Target, a polysaccharide biosynthesis domain-containing protein from Rhabditida: MPVNENDFNDPEKYINDESIELAWAIKAAERANIHINLLMGCDTKSLKLNRHQPDIDKAFREAFPDMNVRMVGETELKSGDMKEKWRVFCELFKESIDDYSMGTLMRIEAQKAYSDANTIIVPKIIFLAVEGARNTEGINEDLKQCYTLDHQLNTAPL

Starting minibinder, 66 residues: ESLAEYLERLLRRSPRAGVAFLRREVREMVRSGSGFPLSLIVALDREMAENYGSREEFFEAARRAR

Folding the sequences together gives this model.
Amino acid sequence: MPVNENDFNDPEKYINDESIELAWAIKAAERANIHINLLMGCDTKSLKLNRHQPDIDKAFREAFPDMNVRMVGETELKSGDMKEKWRVFCELFKESIDDYSMGTLMRIEAQKAYSDANTIIVPKIIFLAVEGARNTEGINEDLKQCYTLDHQLNTAPL
Amino acid sequence: ESLAEYLERLLRRSPRAGVAFLRREVREMVRSGSGFPLSLIVALDREMAENYGSREEFFEAARRAR
Repeated sequence: MPVNENDFNDPEKYINDESIELAWAIKAAERANIHINLLMGCDTKSLKLNRHQPDIDKAFREAFPDMNVRMVGETELKSGDMKEKWRVFCELFKESIDDYSMGTLMRIEAQKAYSDANTIIVPKIIFLAVEGARNTEGINEDLKQCYTLDHQLNTAPL
Repeated sequence: ESLAEYLERLLRRSPRAGVAFLRREVREMVRSGSGFPLSLIVALDREMAENYGSREEFFEAARRAR
């Protein structure tokens, strides 16, 4: 998993290893909330996740021409030779994408919003590839009403 | 009682205990690959918004000995 560069060079923070994980988790959840709000509020076919998104999108479909991006979970990330294929793909971007391997929350199913059951931690570059394809291929736009409703149900008062 | 409801109740009694519980849950879920406890982070954010003026005030309270 990704390294949090901000905290590991300070010897006194070594004593507080557990606080580093919670700080990361809080920021990761904030980014996920920003993302779902963009998905609900924008034309997703036009939504740019990164300045290098066209290069990411092209490389993704060259490497994974047939992957079904409506659902990307453990199987699509880790089964068979998928771990190695993803490693090779991610290495293409280590010098062009800032923090390319940073742990990032991604929705497993595109028709749902973020929830405990629909969230997986992936390197940032995998998030950009999968959600980029969901955007450019019209999948997120087609599913907008579905994940918007799911988000409303997930955040309704108890 | 859901874990989020438990965390809210624990945070109201002791911010320090609630933060310690949440740290353990985050670590356990991340290390096991079993998911991410998003509902617990939302519960923390709700308690901070309802009962504290800022995140800084909440975490200062959580650091105090009890």

The target site combines a helical stretch, from Glu18 to Glu30, with a loop carrying Tyr114, Ser115 and Asp116 and the strand residues Leu105, Thr119 and Ile121. All structures and outcomes here are computed, and none has been measured. Each step makes replacements in the reference, the best binder so far, which stays in place unless a variant improves on it.

## Step 1

Would L22Y + G35L + P37R bind more weakly than the reference, or more strongly?

Result: Far more weakly, by prediction. Binder Leu22 originally rests against target Leu22, while the binder's loop residues Gly35 and Pro37 graze target Thr119 and Asp116. The variant has no reliable placement, perhaps because larger side chains crowd the site or reshape the loop.

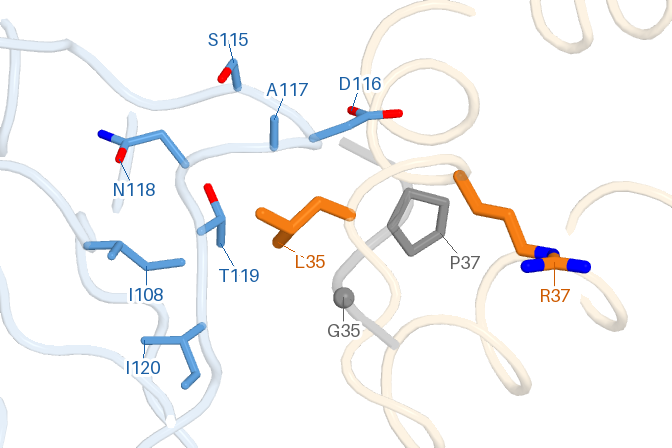
G35L + P37R overlaid on the reference pose near target Asp116 and Thr119, with old side chains gray, new ones orange and target residues blue. The close-ups each come from a single predicted structure, whose polar contacts are dashed; the text goes by what most predictions agree on, which may be fewer bonds.

## Step 2

Is predicted binding worse or better with D45K + R55Q?

Result: Neither; it is about the same. The binder shifts, Gln55 gives up the arginine's salt bridge to target Glu30, and Lys45 forms one instead. Both new residues touch target Ile26. One positive charge seems to substitute for another, and the pair is not kept.

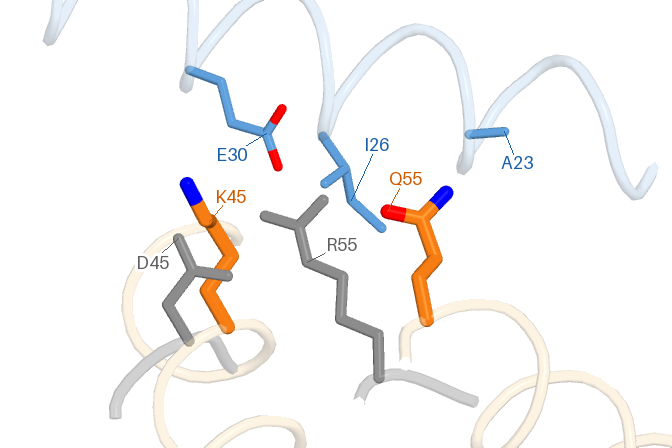
D45K + R55Q beside target Ile26 and Glu30.

## Step 3

Does R27M + I41A + L44R weaken or strengthen binding?

Result: It greatly weakens predicted binding. The binder loses Arg27, which pairs with target Glu21, and Ile41, which covers target Ile26 and Ala29. Either loss could matter, but no dependable complex emerges to show how.

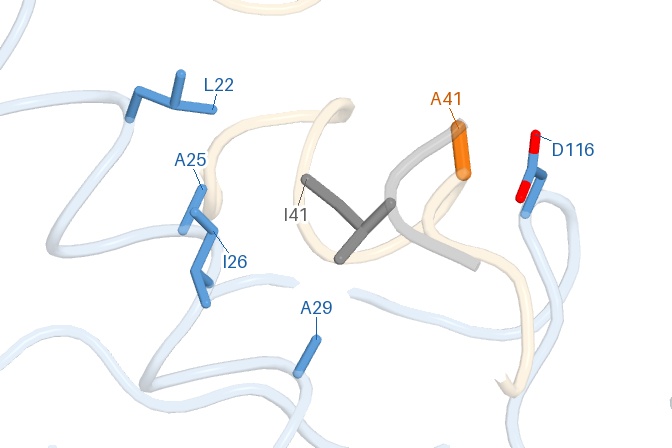
I41A overlaid on the reference pose near target Ile26 and Ala29.

## Step 4

Is R23A + F36M predicted to strengthen or weaken binding?

Result: To weaken it sharply. The binder moves, and its Ala23 lacks the arginine's contact with target Glu18. Binder Met36 still reaches target Trp24, Ala25 and Leu105, though a flexible chain may fill this hydrophobic patch less well than a ring.

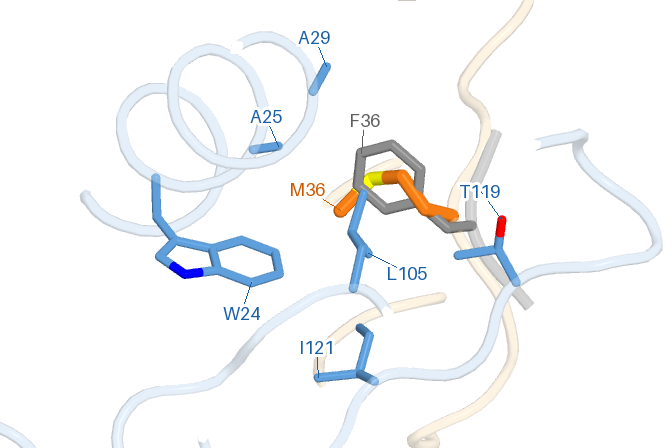
F36M beside target Trp24, Ala25 and Leu105.

## Step 5

If we make R13K + L44M + R55P, do we lose affinity?

Result: Yes, predicted affinity falls steeply. In the reference, binder Arg13 has no steady target contact and Leu44 only brushes target Ile26. Proline at 55 removes the salt bridge to target Glu30 and may distort the fourth helix, although the variant's placement is too uncertain to tell.

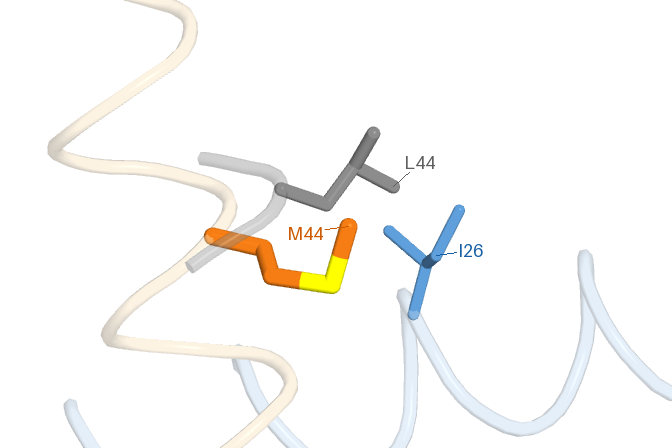
L44M overlaid on the reference pose near target Ile26.

## Step 6

Does F36L + I41V + L44W gain or lose affinity relative to the reference?

Result: It loses much of its predicted affinity. Binder Phe36 and Ile41, both lying against the target helix, shrink, while the marginal Leu44 becomes bulky. No convincing arrangement is found, suggesting that hydrophobic character alone is insufficient without the matching shape.

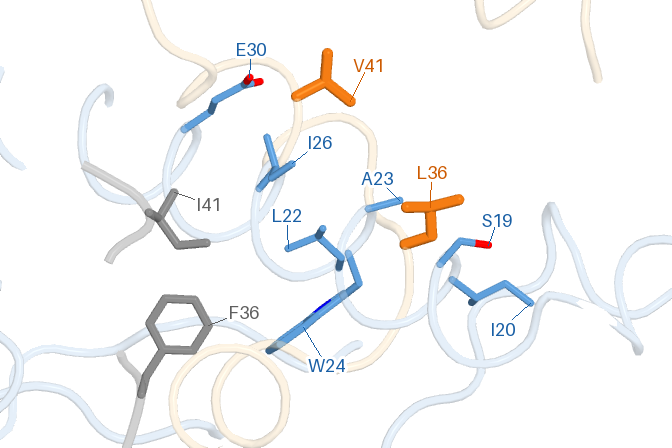
F36L + I41V overlaid on the reference pose near target Leu22, Trp24 and Ile26.

## Step 7

Would R27E + L38R + I41A bind more weakly than the reference, or more strongly?

Result: Much more weakly, as modelled, with no settled position. Binder Leu38 normally nestles against target Ala29, Tyr114 and Ser115, where arginine may fit poorly. Binder Glu27 could also repel target Glu21, and Ala41 offers less packing surface.

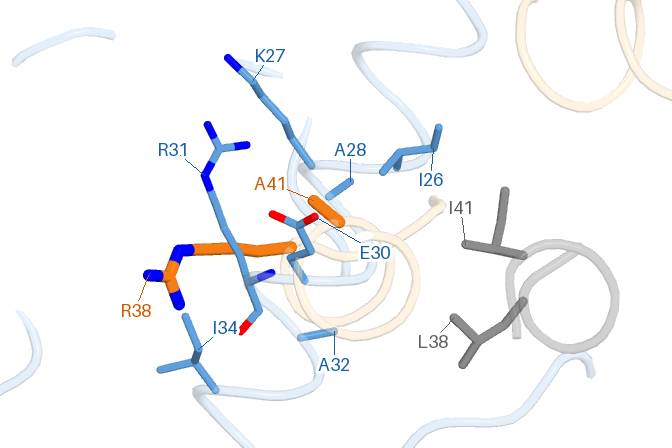
L38R + I41A overlaid on the reference pose near target Ile26, Glu30 and Arg31.

## Step 8

Is predicted binding worse or better with L22S + F36S + F59L?

Result: Far worse. These replacements trim the binder's cover over target Leu22, the Trp24 patch and Ile26, respectively. The variant cannot be placed reliably; lost hydrophobic burial is a plausible cause.

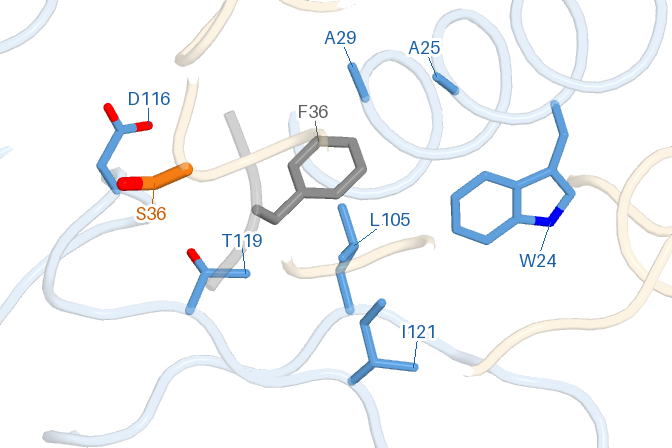
F36S beside target Trp24, Ala25 and Leu105.

## Step 9

Does M29A + S34R + D45K weaken or strengthen binding?

Result: It strengthens predicted binding and becomes the reference. None of these positions previously holds a steady target contact. Now binder Arg34 forms a salt bridge with target Glu74, Lys45 forms one with target Glu30, and Ala29 grazes target Ile121. Target Thr119 also gains a backbone hydrogen bond with binder Gly35 and packing from binder Leu38. Unlike in step 2, Lys45 joins Arg55, so added positive charge on this acidic surface may help, though no replacement is isolated.

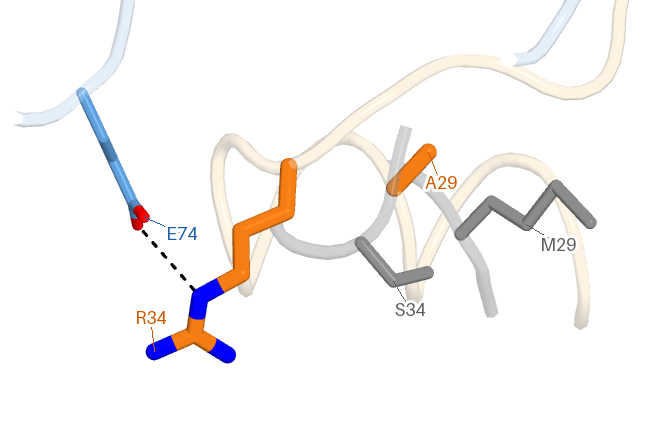
S34R + M29A with target Glu74.

## Step 10

Is R27N + P37Y predicted to strengthen or weaken binding?

Result: To weaken it greatly, leaving no trustworthy complex. Binder Asn27 cannot reproduce the arginine's salt bridge to target Glu21. Binder Pro37 only skims target Asp116, but its rigidity may support the loop.

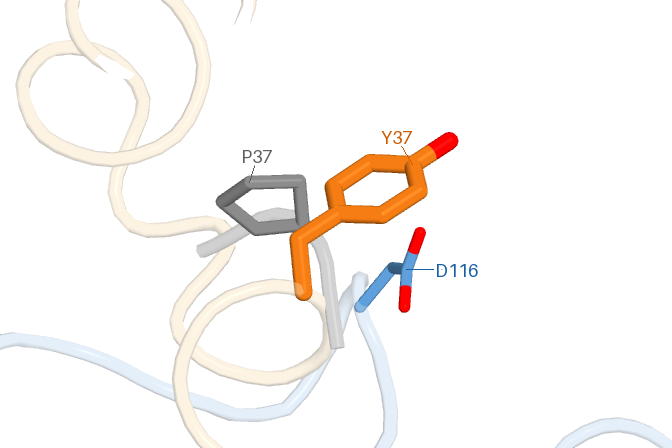
P37Y overlaid on the reference pose near target Asp116.

## Step 11

If we make R23E + F36Y + R63M, do we lose affinity?

Result: Yes, predicted affinity drops sharply. Binder Tyr36 keeps the ring's packing and adds hydrogen bonds to the backbone of target Ala25 and Asp116, while binder Met63 reaches target Asn16. However, binder Arg23, paired with target Glu21 in the reference, becomes a like charge beside it. That repulsion may outweigh the gains.

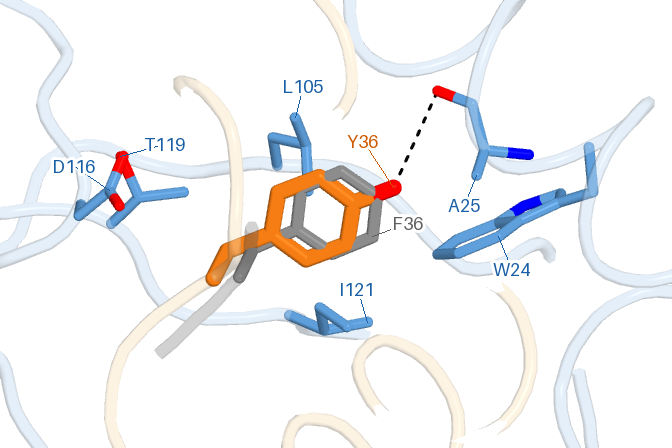
F36Y beside target Trp24, Ala25 and Asp116.

## Step 12

Does V19L + L22F + L38D gain or lose affinity relative to the reference?

Result: It is predicted to lose heavily. The binder shifts: positions 19 and 22 leave target Leu22, and Asp38 pairs with target Arg31, away from the leucine's niche. The salt bridges from binder Arg23 and Arg34 also disappear. The cost of burying a charge at 38 may contribute to the move.

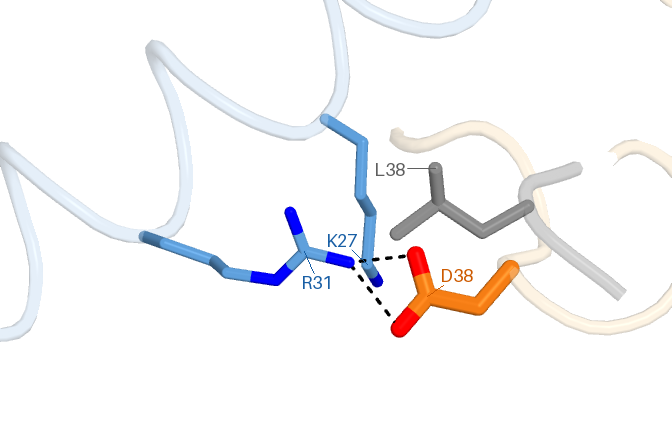
L38D near target Lys27 and Arg31, with the old binder overlaid on the new pose.

## Step 13

Would R23K + G35R + F36M bind more weakly than the reference, or more strongly?

Result: Far more weakly, by prediction, with its placement unresolved. Lysine keeps the charge at 23 but shortens the reach. Arginine may disturb the loop where binder Gly35 bonds to target Thr119, and methionine again removes the ring facing target Trp24.

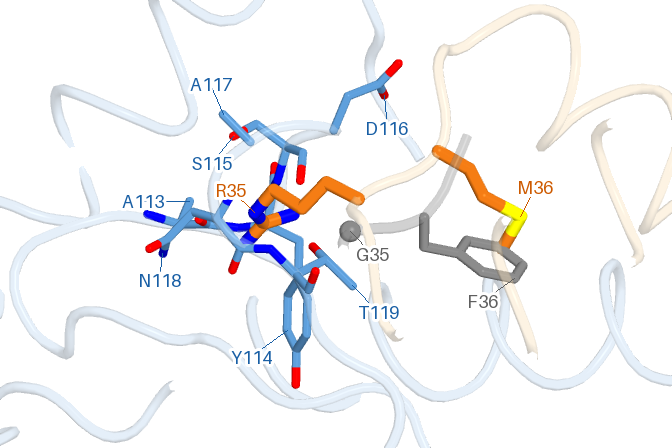
F36M + G35R overlaid on the reference pose near target Asp116 and Thr119.

## Step 14

Is predicted binding worse or better with R23K + P37Q + L38A?

Result: Much worse, and no clear docking emerges. Alanine probably cannot fill binder Leu38's space among target Ala29, Tyr114 and Thr119. Losing the loop proline and altering the partner of target Glu21 may add to the cost.

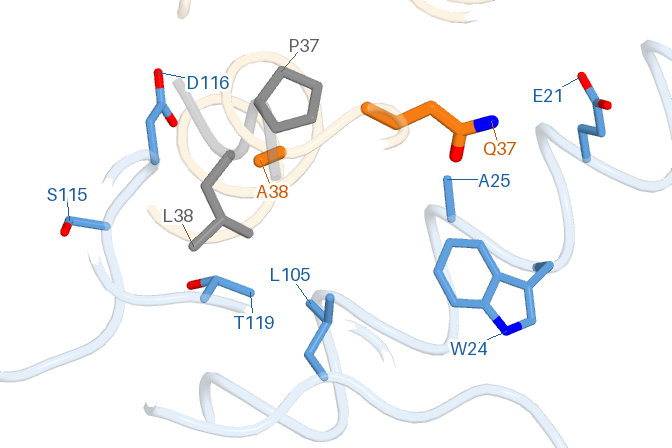
L38A + P37Q with target Ser115, Asp116 and Thr119.

## Step 15

Does R34S + L38E + R55L weaken or strengthen binding?

Result: It severely weakens predicted binding. The binder loses arginines that pair with target Glu74 and Glu30, and puts a carboxylate at a hydrophobic position near target Asp116. Poor charge matching is a reasonable inference, though there is no reliable structure to inspect.

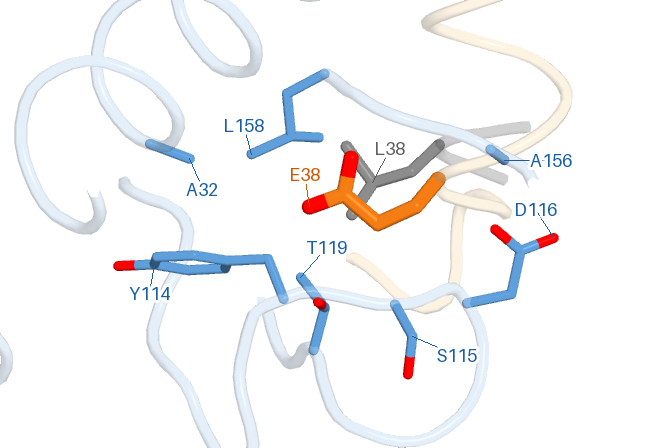
L38E overlaid on the reference pose near target Tyr114, Ser115 and Asp116.

## Step 16

Does A4V + V42A gain or lose affinity relative to the reference?

Result: It gains predicted affinity and becomes the reference. Binder position 4 has no steady target contact before or after, and Ala42 gives up the valine's contact with target Pro157. Binder Ile41 gains packing against target Ala25 and Ala29, as does binder Lys45 against target Glu30, while binder Gly35 loses its hydrogen bond. The third helix may settle more snugly, but the contacts do not clearly explain the gain.

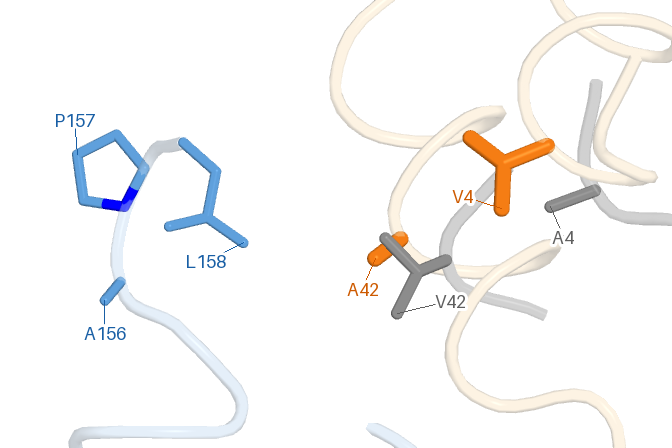
V42A + A4V with target Ala156, Pro157 and Leu158.

## The resulting design

The best design carries A4V + M29A + S34R + V42A + D45K and is predicted to bind far better than the start, with a confidently modelled interface.

Final sequence: ESLVEYLERLLRRSPRAGVAFLRREVREAVRSGRGFPLSLIAALKREMAENYGSREEFFEAARRAR

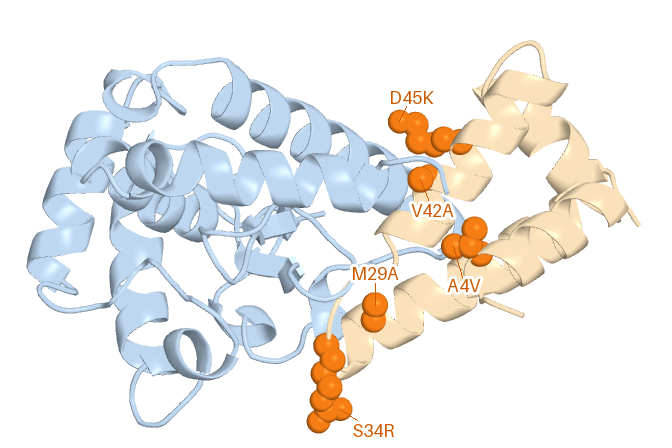
The final complex, with the target pale blue, the binder pale orange and side chains that differ from the start as orange spheres.

The predictions favor a hydrophobic center on the binder: phenylalanine at 36 against target Trp24 and Leu105, leucine at 38 beside target Tyr114, and isoleucine at 41 on the target helix. Nonpolar binder residues Val19, Leu22, Val26, Val30, Leu44 and Phe59 extend this surface, and Ser39 hydrogen bonds to target Asp116.

Around that center they favor positive side chains: binder Arg23 near target Glu18, and binder Lys45 and Arg55 at target Glu30. Binder Arg27 and Arg34 are retained, although their salt bridges are not among the final design's main contacts.

They disfavor shrinking the central residues, charging position 38, placing acids opposite target Glu21, and replacing the binder's Gly35 or Pro37. Because every step combines replacements, each of these preferences remains an inference.